# A nanobody against the flagellar protein FliL

The target is FliL from Candidatus Paracaedibacteraceae, a protein associated with the bacterial flagellar motor.

Target sequence, possibly one domain of the protein: MFFSFILQNVVAESEKKSETSTLSVETYWEVPALIIPVVKGDQVYAYVRILVQVMTKDTTSIYAYKVYYPLIQDRFFRDIYGALCDQWLPGKEPNQNTIEKRLQRVLDNLVGPDKLAVYIVNFYFYKPEKKN

Starting nanobody (VHH): QVQLVESGGGLVQSGDSLRLSCTASGRISSFYAVGWYRQAPGKRRELVADILIGGSAEYADSVKGRFTISRDNTKDTVYLQMNSLKPEDTAVYYCNALLSVLSPDYWGKGTQVTVSS

Backbone model:
Amino acid sequence: MFFSFILQNVVAESEKKSETSTLSVETYWEVPALIIPVVKGDQVYAYVRILVQVMTKDTTSIYAYKVYYPLIQDRFFRDIYGALCDQWLPGKEPNQNTIEKRLQRVLDNLVGPDKLAVYIVNFYFYKPEKKN
Amino acid sequence: QVQLVESGGGLVQSGDSLRLSCTASGRISSFYAVGWYRQAPGKRRELVADILIGGSAEYADSVKGRFTISRDNTKDTVYLQMNSLKPEDTAVYYCNALLSVLSPDYWGKGTQVTVSS
């Protein structure tokens, strides 16, 4: 039977290594890229690919919110998927600022305002190629 | 799996130029996007410039007219020509590659650029 002790040692070592760049290292969580299809009926017209960072708005470590990571990912995906299905018009690319504001609203609803901020690192709107 | 190796960073004075290079272990002409990001201490990582698979380039507003991204597909290398450097350009510059929309991003280790007054 092994051992919360091993987990504690791994966490301590991780924090120790991050101390060399102390203030910049643990201020954000880079969310695995959100790859969201734009679906009308039963057809995929495009993908939106969003790489985001989530940061605390105060001095709290982002790791304090680790229990929320799966929920944040799920709610980000669901909100943008619904918005693209309802609001996207052919010939108009999705607006990055609008999407960032929606993602911020998701965070505020989950953990309260003034806790977490989201920022888009990169944003791609991709229509699949018809031929190869 | 792609490896990205940056070079060309250094310490320069305001108004100087630098050219960064990023060599990929794969064929960059087939990548959906390849380009440069930067992160200053205490700030989030931000896009500087990238080249999309169709050949078009994108630039952050803060660097338009001063920085130029280009690539040499025969050397699998992407370049960032940085002219008229300012102290606010001080950051670690990272090469990034996206092979396809459905793949993870690949990041280089970064190269430091420091612009003194």
């Amino acid at each position: 039977m092994f051992f919360s002790f091993i987990l504690q040692n791994v966490v301590a070592e991780s924090e120790k290594k991050s101390e060399t760049s102390t203030l910049s290292v643990e201020t954000y969580w880079e969310v695995p890229a959100l790859i969201i299809p734009v679906v009308k009926g039963d057809q995929v017209y495009a993908y939106v690919r969003i790489l985001v960072q989530v940061m605390t708005k105060d001095t709290t470590s982002i790791y304090a919110y680790k229990v929320y990571y799966p929920l944040i990912q799920d709610r980000f995906f669901r909100d943008i998927y619904g918005a693209l299905c309802d609001q996207w018009l052919p010939g108009k690319e999705p607006n990055q600022n609008t999407i960032e504001k929606r993602l911020q609203r998701v965070l505020d609803n989950l953990v309260g305002p003034d806790k977490l901020a989201v920022y888009i690192v990169n944003f791609y709107f991709y229509k699949p190629e018809k031929k190869n | 799996q792609v490896q990205l190796v940056e070079s060309g960073g250094g310490l320069v004075q305001s108004g100087d130029s630098l050219r960064l290079s990023c060599t990929a272990s794969g064929r960059i002409s087939s990548f959906y996007a390849v380009g440069w990001y930067r992160q200053a201490p205490g700030k989030r990582r931000e896009l500087v410039a990238d080249i999309l698979i169709g050949g078009s380039a994108e630039y952050a507003d803060s660097v338009k007219g001063r920085f130029t991204i280009s690539r040499d597909n025969t050397k699998d290398t992407v370049y960032l020509q940085m002219n008229s450097l300012k102290p606010e350009d001080t950051a670690v510059y990272y090469c990034n590659a996206l092979l396809s929309v459905l793949s993870p991003d690949y990041w280089g280790k970064g190269t430091q650029v420091t612009v003194s007054s």

The site is a face of β-strands displaying target R49, Y119, V121, N122, Y124 and Y126, which the binder meets with its three CDR loops and part of its framework. Numbering is sequential along each chain and follows no antibody scheme.

Every structure and effect on binding here is a computer model's plausible estimate, and none is measured. Each variant is built on and compared with the current lead, initially the starting nanobody. Mutations are always in the binder.

## CDR1 and CDR3 on the strands

Note on A33L: predicted binding goes down sharply. Binder A33, in CDR1, lies against target Y124, and with leucine there the model finds no reliable pose. The space beside the ring is probably too tight for a larger side chain.

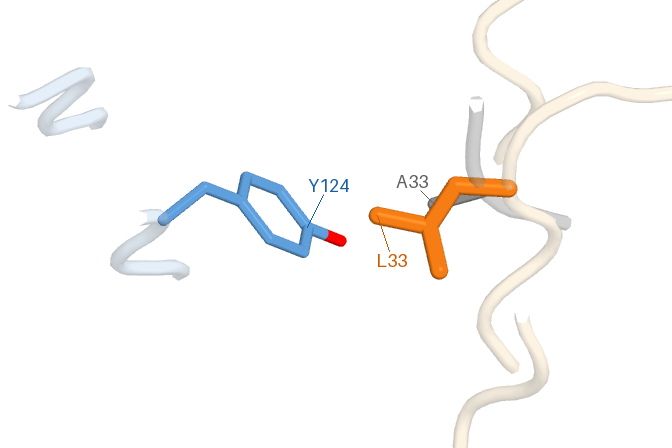
A33L beside target Y124, with the variant laid onto the earlier pose, the old side chain gray, the new one orange and target residues blue. In every panel, a dashed line is a polar contact in that particular model; the discussion ignores those that don't recur across predictions.

Carrying L98G+S103P, the binder is predicted to bind far worse than the current lead. In CDR3, L98 rests on target R49 and Y124, while S103 has a backbone hydrogen bond to R49. The variant has no dependable pose. Glycine removes a nonpolar surface and proline constrains the backbone, so either could be responsible.

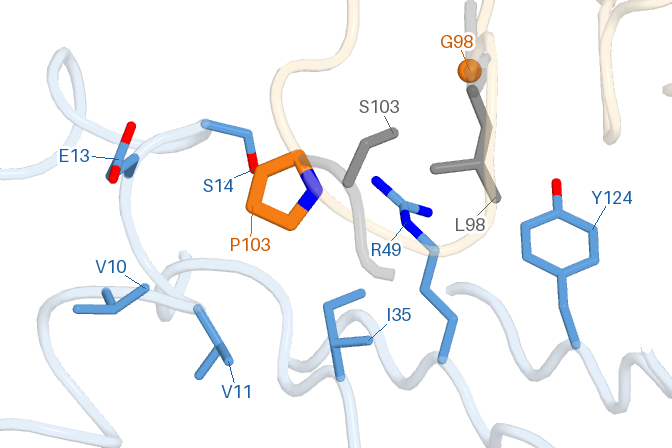
L98G+S103P, with target I35, R49 and Y124 among the residues drawn.

Seemingly, the L98I variant's predicted affinity is higher than the current lead's. Isoleucine keeps the contacts with target R49 and Y124, and binder D105 gains one with target L51. Branching nearer the backbone may steady CDR3 or fit this spot more closely. L98I becomes the current lead.

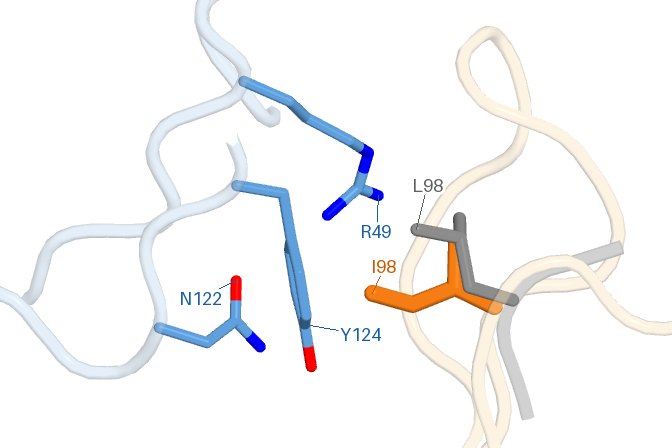
L98I with target R49, N122 and Y124.

## The three loops near target Y124 and Y126

In simulations of the complex, D50I+V101E is predicted to bind much less favorably than the current lead. Binder D50, in CDR2, hydrogen-bonds to target Y124, which isoleucine only grazes. In CDR3, E101 keeps the backbone hydrogen bond to target R49 but loses valine's packing on target Y126.

The pose shifts: binder Q39 gains a hydrogen bond to target Q53, while binder A33 leaves target Y124 and binder D105 loses its bond to target N122. Both mutations alter the chemistry facing a tyrosine, and their effects cannot be separated.

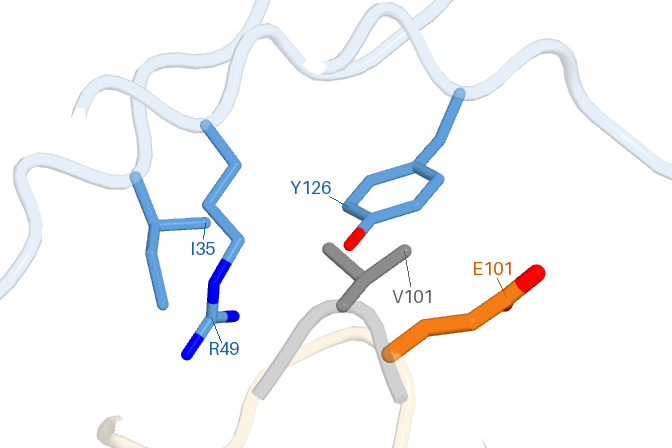
V101E with target I35, R49 and Y126.

Introduce E58K+V101I and what you get is an improvement in predicted binding. In CDR2, E58 has no lasting target contact, whereas K58 brushes target F123 and Y124. Binder I101 keeps the backbone bond to target R49 and the contact with Y126, and also packs against R49. Lysine's reach or isoleucine's extra carbon could help, and the pair carries forward in the current lead.

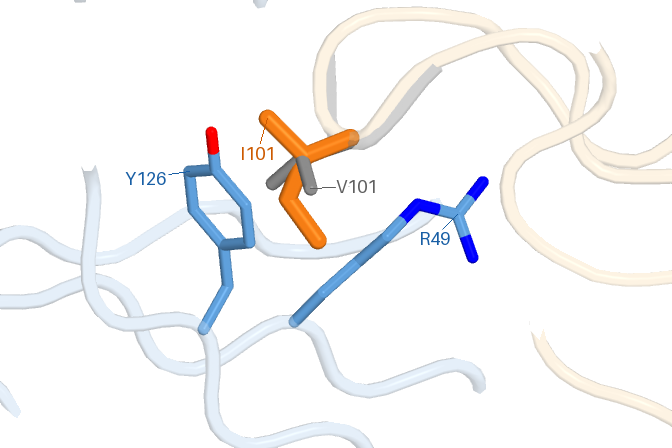
V101I with target R49 and Y126, the old binder laid onto the new pose.

Note on Y32P+P104Y: predicted binding falls steeply. Binder Y32, in CDR1, lies against target Y124 and Y126, and P104, in CDR3, just reaches target R49. No convincing pose emerges for the variant. Losing the aromatic contact is a plausible cause, but so is adding bulk to CDR3.

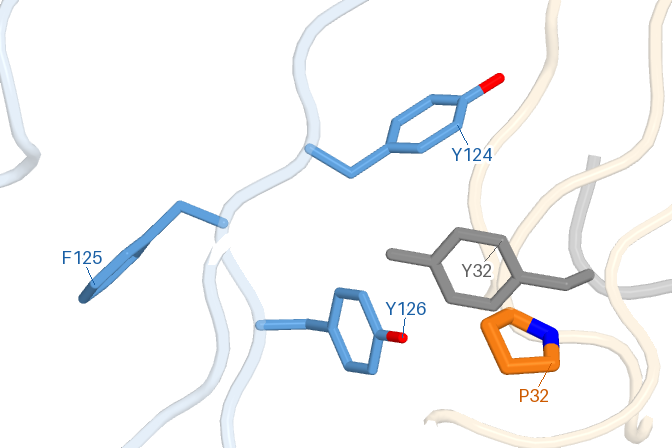
Y32P with target Y124, F125 and Y126.

With D50F, the binder is expected to bind far worse than the current lead. Phenylalanine packs against target Y124 but cannot make aspartate's hydrogen bond to it. Binder D105 also loses its bond to target N122, and a new salt bridge from binder R45 to target E30 does not compensate. Position 50 appears to need a polar group.

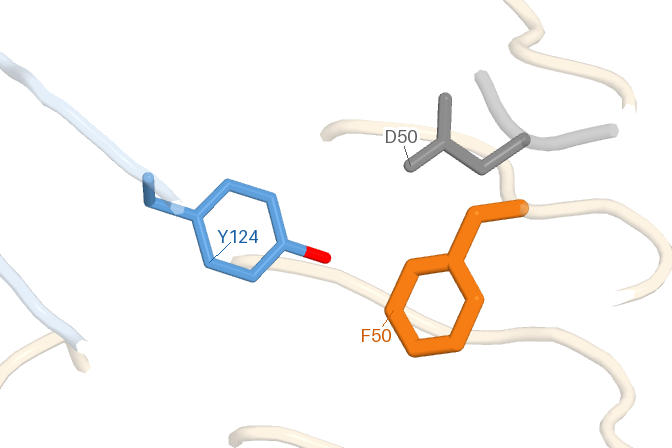
D50F with target Y124.

## The end of CDR3

The D105N variant's modelled affinity is lower than the current lead's. Binder D105 forms a salt bridge with target R49, touches L51 and hydrogen-bonds to N122. The similarly shaped but neutral asparagine keeps everything except the salt bridge, which points to the value of the negative charge.

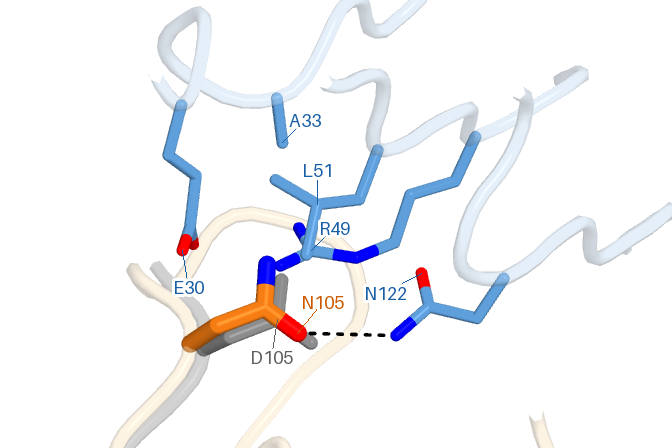
D105N with target E30, A33, R49, L51 and N122.

In simulations, D105T is predicted to bind less favorably than the current lead. Threonine still touches target L51, but trades the salt bridge with R49 for a hydrogen bond and loses the bond to N122. A neutral hydroxyl seems a poor substitute for a carboxylate beside this arginine.

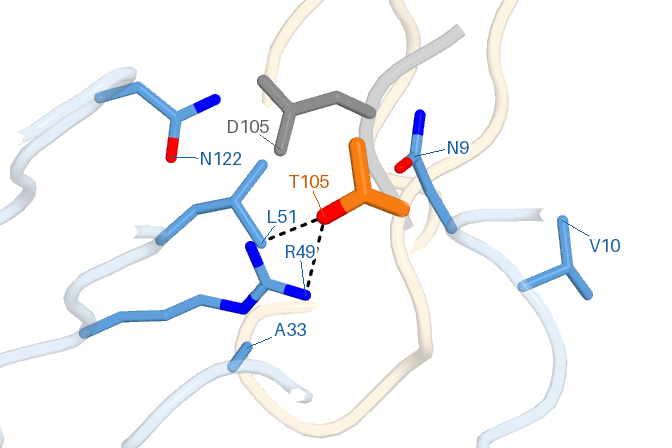
D105T with target residues including R49, L51 and N122.

Introduce P104Q and you get essentially no shift in predicted binding. Proline only skims target R49, while glutamine hydrogen-bonds to the backbone of target A33. The new bond may merely offset the cost of a more flexible loop. The current lead keeps P104.

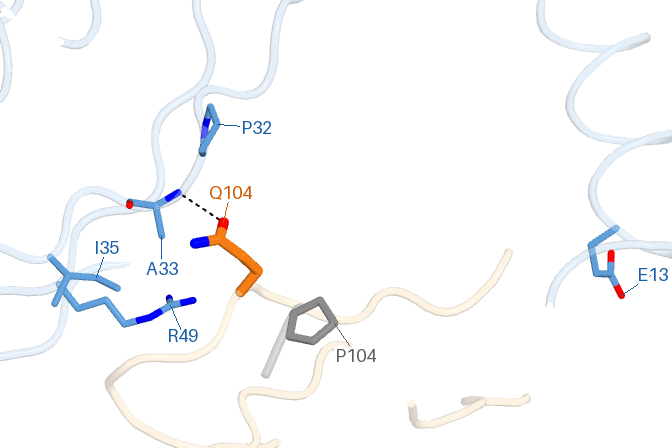
P104Q with target residues including P32, A33, I35 and R49.

## Around the ring of target Y124

Note on I98D: predicted binding drops heavily. Binder I98 sits against target R49 and Y124. Aspartate might look like a partner for that arginine, but the binder adopts a different pose, with D98 forming salt bridges to target K101 and R105. The original spot probably suits a nonpolar side chain better than a buried charge.

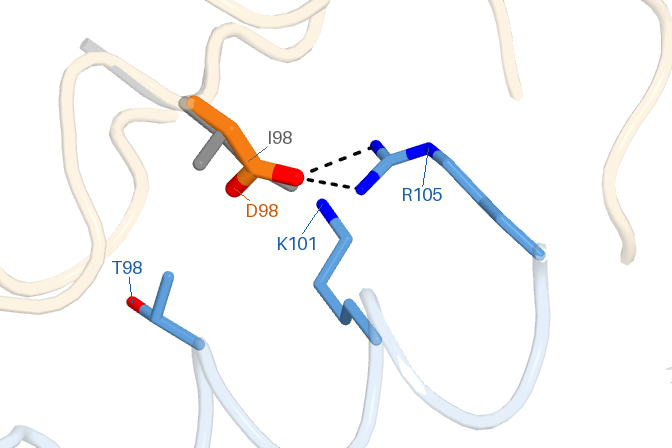
I98D with target T98, K101 and R105, the old binder laid onto the new pose.

Carrying Y32N+S103I, the binder is predicted to bind much worse than the current lead. Binder N32 keeps tyrosine's contact with target Y126 but loses Y124, and I103 preserves the backbone bond to target R49. Binder I101 moves from packing on target R49 to target Y47. The missing ring at 32 is a suspect, though the bulkier residue at 103 could also disturb CDR3.

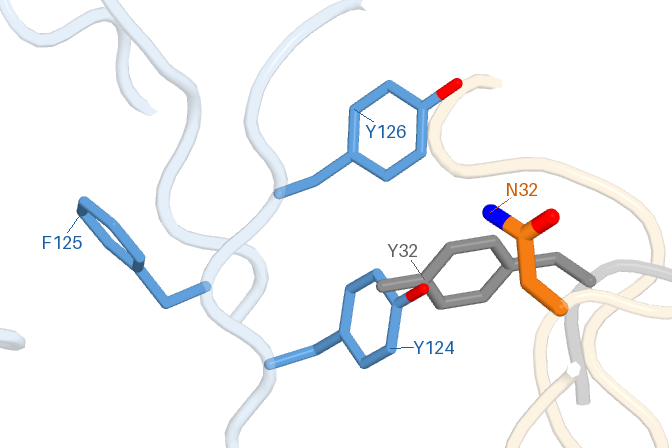
Y32N with target Y124, F125 and Y126.

The D50H variant's computed affinity is about the same as the current lead's. Histidine keeps the hydrogen bond to target Y124 and adds packing against it. Set beside D50F, this suggests that the hydrogen bond matters more than the charge, and that a ring is acceptable if it can supply that bond. D50 stays.

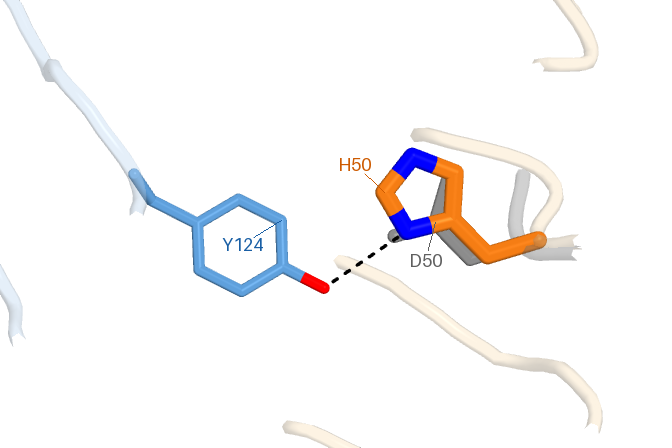
D50H with target Y124.

In the simulated complex, A33P is predicted to bind less favorably than the current lead. Proline still contacts target Y124, but binder Y32 comes off that ring and binder Y37 stops packing on target N122. Binder I101 gains contacts with target I35 and Y47. As with leucine, something larger than alanine seems to unsettle the fit, and proline may also strain CDR1.

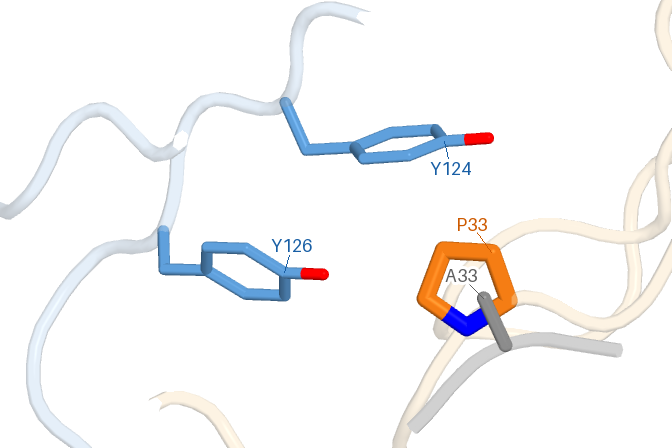
A33P with target Y124 and Y126.

Introduce L52N and predicted binding improves. Binder L52, in CDR2, leans on target Y124, whereas asparagine has no persistent target contact. In the framework, Y37 gains packing on target L51, Q39 a hydrogen bond to target Y28, and R44 packing on Y28. Target N122 loses its packing with binder Y37 and its bond to binder D105.

The local contacts do not explain the gain, though removing leucine may let the framework settle closer. L52N joins the current lead.

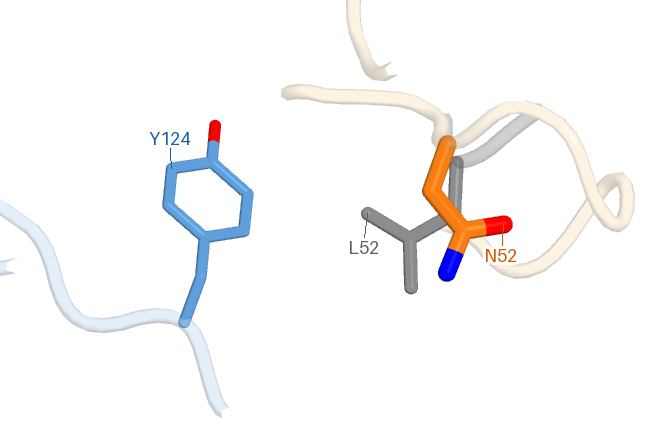
L52N with target Y124.

## CDR3 along target R49

Note on I101V: predicted binding roughly stays put. Valine keeps the contacts with target Y47 and Y126 and the backbone bond to R49, giving up only the packing on R49. The extra carbon thus seems to matter little. That hints that E58K drove the earlier paired gain, although L52N has since changed the background. I101 stays.

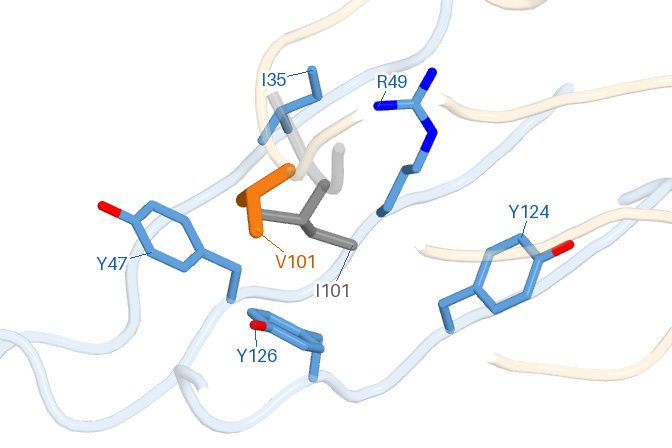
I101V with target I35, Y47, R49, Y124 and Y126.

With I98S, the binder is expected to bind far worse than the current lead. Serine hydrogen-bonds to target R49 but loses isoleucine's packing on R49 and Y124, and binder I101 also stops packing on R49. In line with the glycine and aspartate variants, this position appears to need nonpolar bulk.

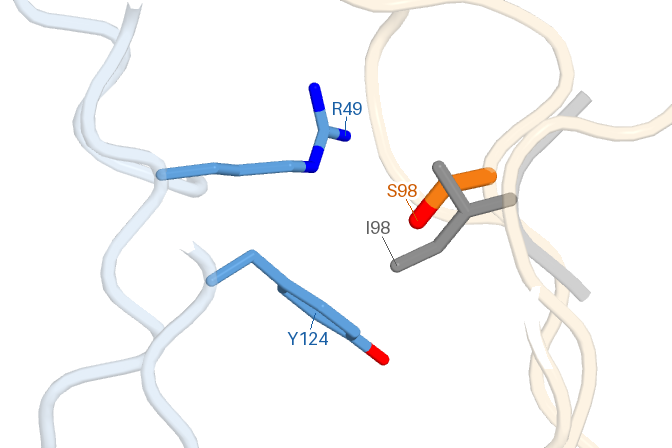
I98S with target R49 and Y124.

## The whole interface

The best design overall carries L52N+E58K+L98I+V101I. It has a confidently modelled interface and is predicted to bind far better than the starting nanobody.

Its sequence: QVQLVESGGGLVQSGDSLRLSCTASGRISSFYAVGWYRQAPGKRRELVADINIGGSAKYADSVKGRFTISRDNTKDTVYLQMNSLKPEDTAVYYCNAILSILSPDYWGKGTQVTVSS

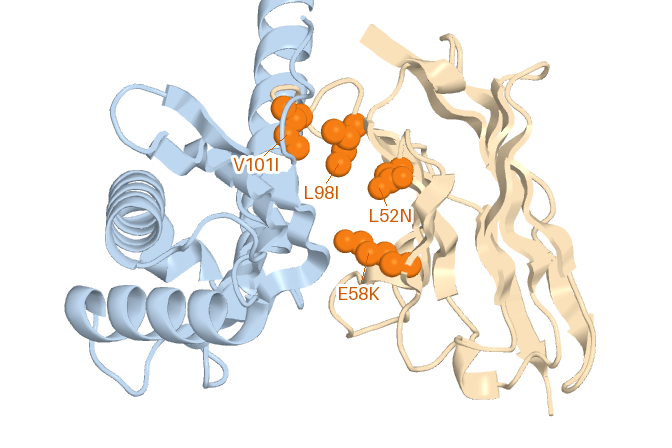
The final complex, with the target pale blue, the binder pale orange and the side chains that differ from the start as orange spheres.

The predictions favor an interface centered on target R49 and Y124. They call for a branched nonpolar residue at binder 98, with isoleucine ahead of leucine, and a negative charge at 105 to pair with R49. Facing Y124, they favor a small alanine at binder 33 and a hydrogen-bonding aspartate or histidine at 50. Valine or isoleucine suits 101, against target Y47 and Y126.

In CDR2, asparagine is preferred to leucine at 52 and, less certainly, lysine to glutamate at 58. Binder Y32 and S103 are sensible to keep, though neither is changed alone, while 104 tolerates glutamine. Framework Y37, Q39, R44 and R45 extend the modelled interface toward target Y28, E30, L51 and Q53.

The predictions argue against small or polar residues at binder 98, purely nonpolar ones at 50, added bulk at 33 and loss of the charge at 105.